Reshaping an antibody Fv against a Natrinema cupin

An arginine follows two acidic residues on a loop of the target, a cupin from Natrinema, and an antibody Fv is modelled against the surface around it. All structures and binding effects here are predictions, not experimental findings.

Target: MRYSVVDPGDLERVDERPCDLRRLSDAAGMENVAINRFDAEPGEQLPLAYHSHETQEEVFVVLSGTLHVETPDEEFTVPQGSLFAVEPGAPQRAYNPDDADDSVSVIAVGAPAVDGDAVPYEPEE

Starting design: VH: QVQLVQSGAEVKKPGSSVKVSCKASGGLRSMPVASWVRQAPGQGLEWMGGIITVSKKANYAQKFQGRVTITADESSAYMELSSLRSEDTAVYYCATLIDTDTGFTVYYWGQGTLVTVSS VL: DIQMTQSPSTLSASVGDRVTITCRASQNIYKYVAWYQQKPGKAPNLLIYKASNLQTGVPSRFSGSGSGTEFTLTISSLQPDDLATYYCQQINKRYTFGQGTKVEVK

Binder residues carry the label VH or VL, and unlabelled residues belong to the target. Numbering is sequential along each chain. Each trial is compared with the running best, initially the starting design.

1. Q: VH V106, in CDR-H3, has no stable contact with the target. What does VH V106→R do? A: It is predicted to be neutral and is not kept. The arginine only grazes D115 and G116, apparently too loosely for its charge to count.

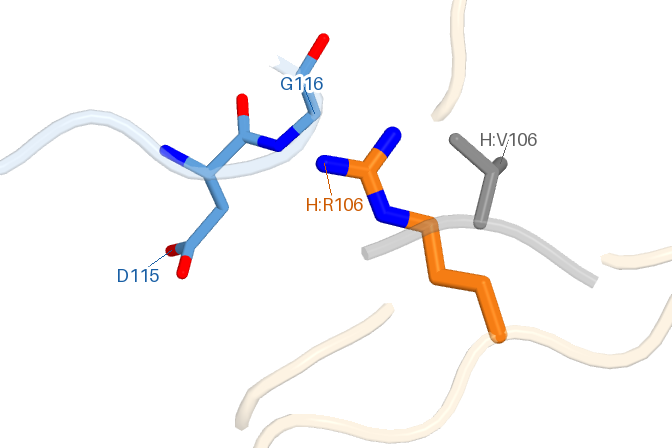
VH V106→R near D115 and G116, with the old side chain gray, the new one orange and target residues blue. In every panel, a dashed line is a polar contact in that particular model; the text counts only contacts that most of the models share.

2. Q: In CDR-L3, VL K93 forms a salt bridge with E12 and touches D15, while VL Y95 rests against E16. How does VL K93→Q + Y95→R fare? A: Predicted affinity is higher, and this becomes the running best. The glutamine hydrogen-bonds to the backbone of R13 and D15 and contacts V14. The arginine pairs with E16, and neighbouring VL R94 gains a salt bridge to D15. Positive charge seems well placed along this acidic loop, though neither mutation can be credited alone.

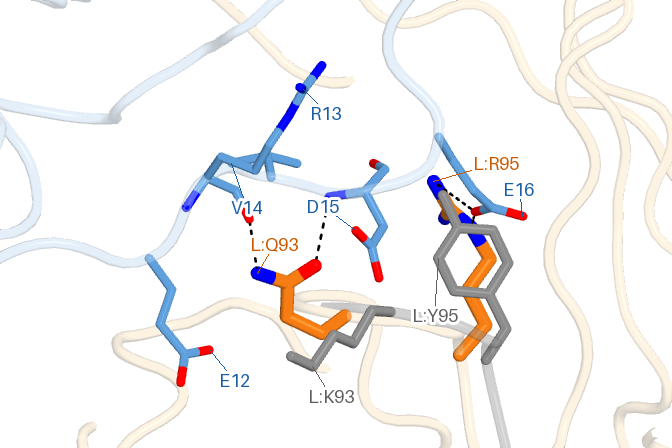
VL K93→Q + Y95→R beside E12, R13, V14, D15 and E16.

3. Q: VH I52, in CDR-H2, lies against E16, R17 and P18, and VH I98 touches P120. What follows from VH I52→E + I98→V? A: The Fv is far less likely to bind, by the model, and the pair is dropped. No reliable placement emerges, so there are no new contacts to read. A glutamate beside E16 could bring repulsion, but the shorter valine may also contribute.

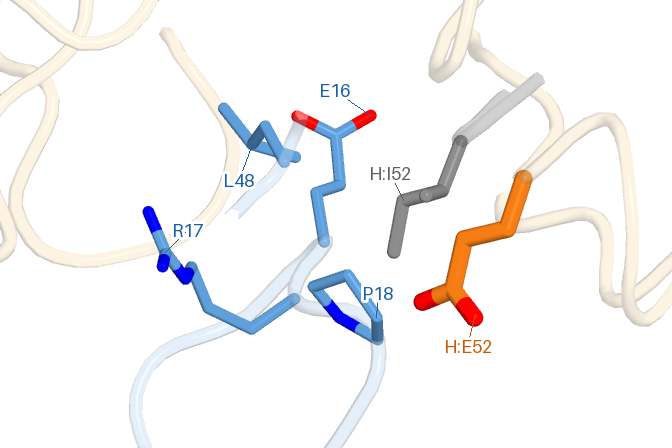
VH I52→E with E16, R17, P18 and L48.

4. Q: VH T105 makes no lasting target contact. Does VH T105→S matter? A: It is predicted to impair binding and is rejected. The serine brushes R17 and L48, and the Fv repositions, with VH V33 leaving L48 for E16. Threonine's branched side chain may help shape CDR-H3, an effect the contacts cannot establish.

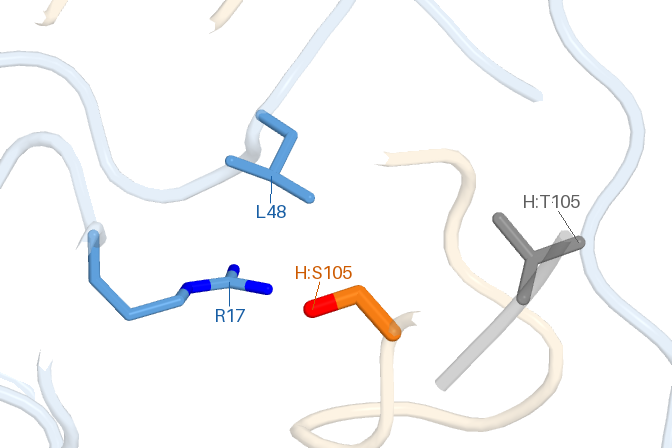
VH T105→S near R17 and L48, with the old binder laid onto the new pose.

5. Q: VH D99 forms a salt bridge with R17, while VL I91 has no consistent contact. What about VH D99→R + VL I91→T? A: Predicted affinity is much lower, and neither is kept. The new arginine lies against A118, the threonine stays off the target, and the Fv moves. Reversing the charge that paired with R17 is the likely cause, although it is not tested alone.

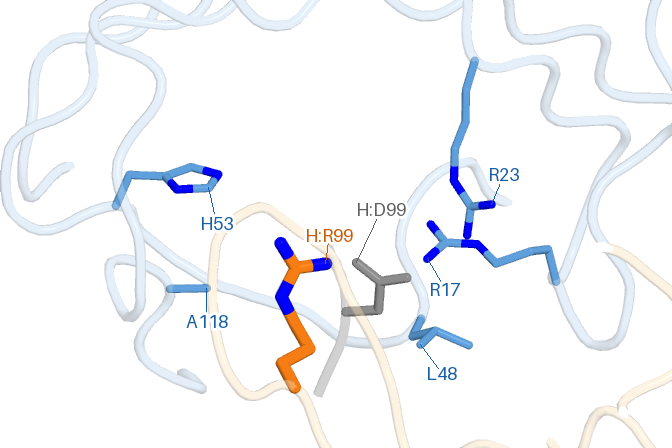
VH D99→R with R17, R23, L48, H53 and A118.

6. Q: VH V106 still lacks a stable contact. What does VH V106→R do alongside the CDR-L3 mutations from trial 2? A: Here it is predicted to improve binding, and it joins the running best. The arginine merely skims V119, but the Fv settles differently. VH D101 leaves the like-charged E58, pairs with R23 and touches L21, while VH T102 hydrogen-bonds to R17. The benefit looks indirect and, given trial 1, dependent on the surrounding sequence.

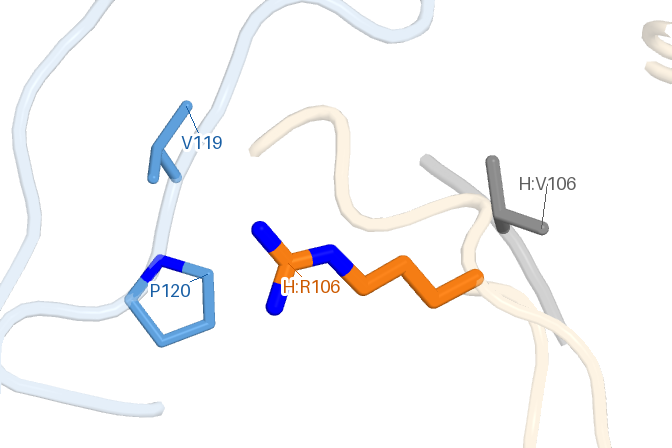
VH V106→R near V119 and P120.

7. Q: VH F104 nestles among L48, A49, H51, A118 and P120. What is the effect of VH F104→G? A: It is predicted to be deleterious, so phenylalanine stays. Glycine makes only a glancing contact with G116, and VH P32 loses A49. Removing the ring probably leaves this largely hydrophobic patch unfilled.

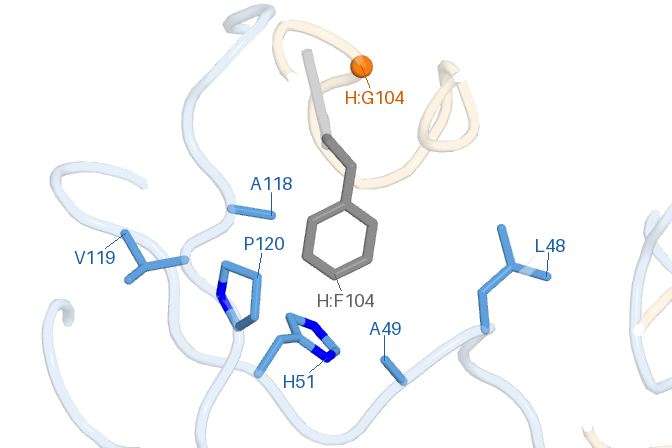
VH F104→G with L48, A49, H51, A118, V119 and P120.

8. Q: VH R106 skims V119, and VL Y32, in CDR-L1, lies against R23 and hydrogen-bonds to D26. How does VH R106→K + VL Y32→V compare? A: Predicted affinity is far lower, and both are discarded. Lysine grazes G116, while valine touches R23 but has no hydroxyl to offer D26. The Fv shifts, breaking the salt bridge from VH D101 to R23. Either mutation could be responsible.

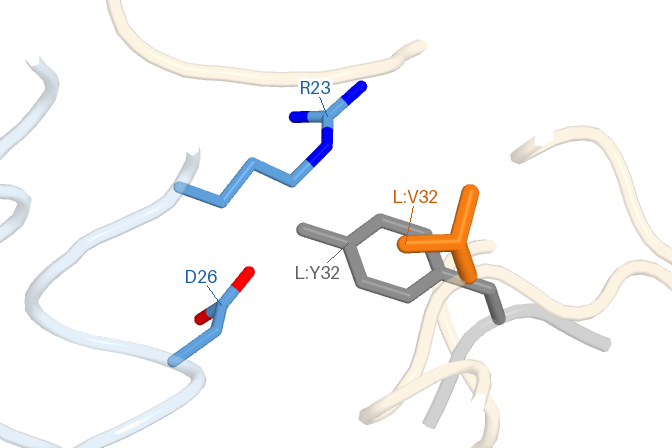
VL Y32→V beside R23 and D26.

9. Q: VL N92 hydrogen-bonds to R23. What happens with VL N92→Y? A: The Fv is more likely to bind, by the model, and the mutation is carried forward. Tyrosine hydrogen-bonds to R23 through its backbone and also lies against it. An aromatic ring suits arginine's long, flat-ended side chain, which may outweigh the loss of a hydrogen bond from VL N53 to D115.

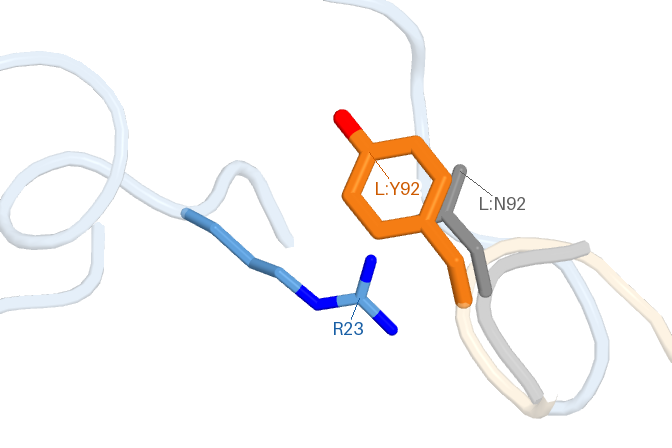
VL N92→Y beside R23.

10. Q: VH T102 touches H51, and VH F104 covers L48, A49, H51 and A118 through P120. What comes of VH T102→W + F104→L? A: Predicted affinity is about the same, so the running best stands. Tryptophan lightly touches H51 and H53, and leucine retains only P120. The contacts do not explain why so much lost packing is tolerated.

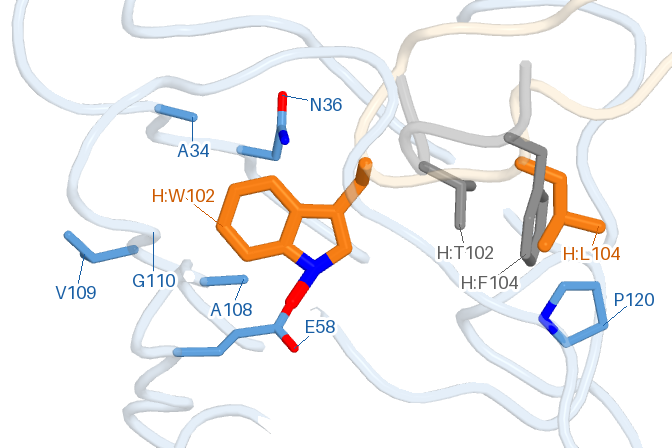
VH T102→W + F104→L with A34, N36, E58, A108, V109, G110 and P120.

11. Q: VH T100 just reaches D115, and VH F104 occupies its hydrophobic patch. What does VH T100→V + F104→L do? A: The pair is predicted to impair binding severely and is set aside. In a rearranged complex, valine takes over the patch and forms backbone hydrogen bonds with L48 and A49, while leucine moves to R23. VH D99 loses its salt bridge to R17, which may cost more than the new contacts repay.

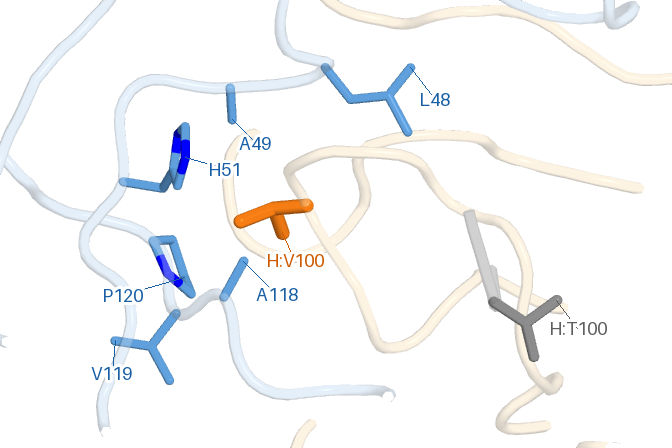
VH T100→V with L48, A49, H51, A118, V119 and P120, the old binder laid onto the new pose.

12. Q: VH P32, in CDR-H1, rests on L48 and A49. Does VH P32→V change anything? A: It is predicted to be neutral, and proline is retained. Valine keeps both contacts and adds P120, while VH V54 loses Q45. Either small nonpolar side chain seems to serve.

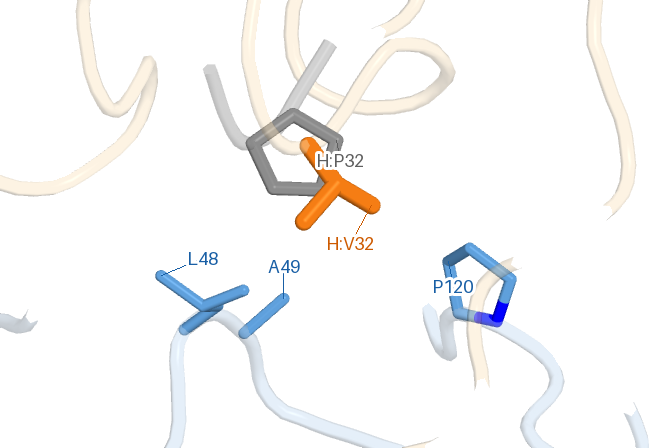
VH P32→V with L48, A49 and P120.

13. Q: VL Y32 contacts R23 and D26, and VL R94 pairs with D15. How does VL Y32→N + R94→I fare? A: Predicted affinity falls sharply, and the pair is rejected. Asparagine still hydrogen-bonds to D26 but loses R23, and isoleucine only brushes D15 and E16. The missing ring and the missing salt bridge are both plausible causes.

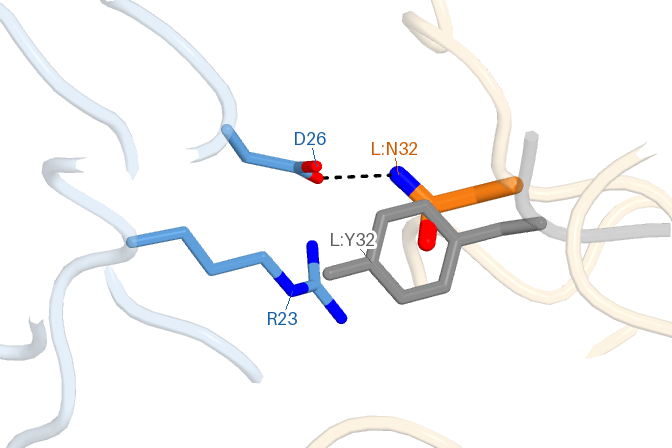
VL Y32→N beside R23 and D26.

14. Q: VH P32 touches L48 and A49, and VL Y30 lies against D26 and A27. What is the result of VH P32→V + VL Y30→R? A: The design is less likely to bind, by the model, and is not kept. Valine preserves its contacts, while arginine gains a salt bridge and a hydrogen bond with D26 but loses A27. Since the valine alone is neutral, suspicion falls on the arginine. An exposed salt bridge may not replace the ring's packing on this helix.

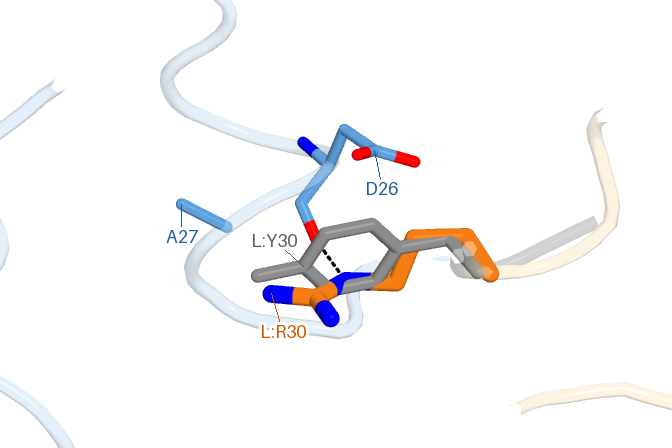
VL Y30→R beside D26 and A27.

15. Q: Framework residue VL Y49 touches D115 and G116, and VL Y92 engages R23. What follows from VL Y49→K + Y92→T? A: The pair is predicted to be strongly deleterious and is dropped. Lysine touches D115 without forming a salt bridge, threonine leaves R23, and VH G103 loses its backbone bond to D117. Both rings may matter, though their effects cannot be separated here.

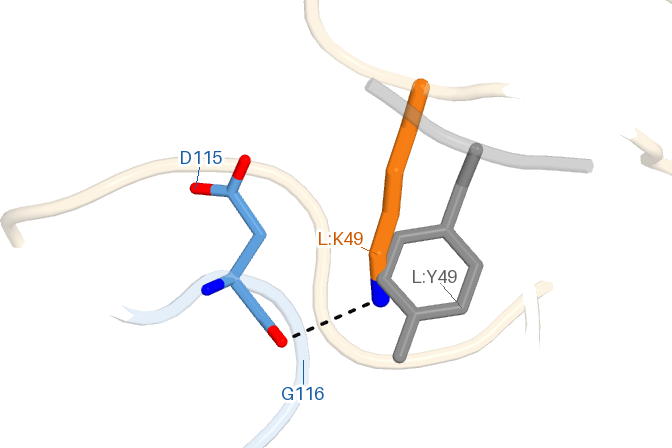
VL Y49→K near D115 and G116.

The overall best is the design from trial 9, carrying VH V106→R and VL N92→Y + K93→Q + Y95→R. Its interface is modelled with confidence, and its predicted affinity is much higher than the starting design's.

Final design: VH: QVQLVQSGAEVKKPGSSVKVSCKASGGLRSMPVASWVRQAPGQGLEWMGGIITVSKKANYAQKFQGRVTITADESSAYMELSSLRSEDTAVYYCATLIDTDTGFTRYYWGQGTLVTVSS VL: DIQMTQSPSTLSASVGDRVTITCRASQNIYKYVAWYQQKPGKAPNLLIYKASNLQTGVPSRFSGSGSGTEFTLTISSLQPDDLATYYCQQIYQRRTFGQGTKVEVK

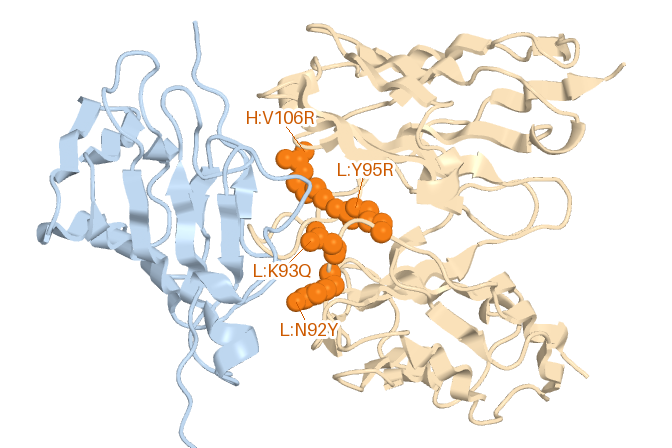
The final complex, with the target pale blue, the binder pale orange and side chains that differ from the start as orange spheres.

What does this target want from a binder? The predictions favor matched charges: arginines at VL 94 and 95 for D15 and E16, and aspartates at VH 99 and 101 for R17 and R23. They favor glutamine at VL 93 to bond with the loop's backbone, and tyrosines at VL 30, 32 and 92 along R23, D26 and A27, with another at VL 49 beside D115. The patch around L48, A49 and P120 suits a large hydrophobic residue at VH 104 and a small nonpolar one at VH 32. Threonine at VH 105 and, with the revised CDR-L3, arginine at VH 106 appear to help indirectly.

The predictions argue against emptying VH 104 or trading the light-chain tyrosines for smaller or charged residues. They also caution against an acid at VH 52, a base at VH 99 and valine at VH 100. Most of these warnings come from paired mutations, so they are less certain for any single position.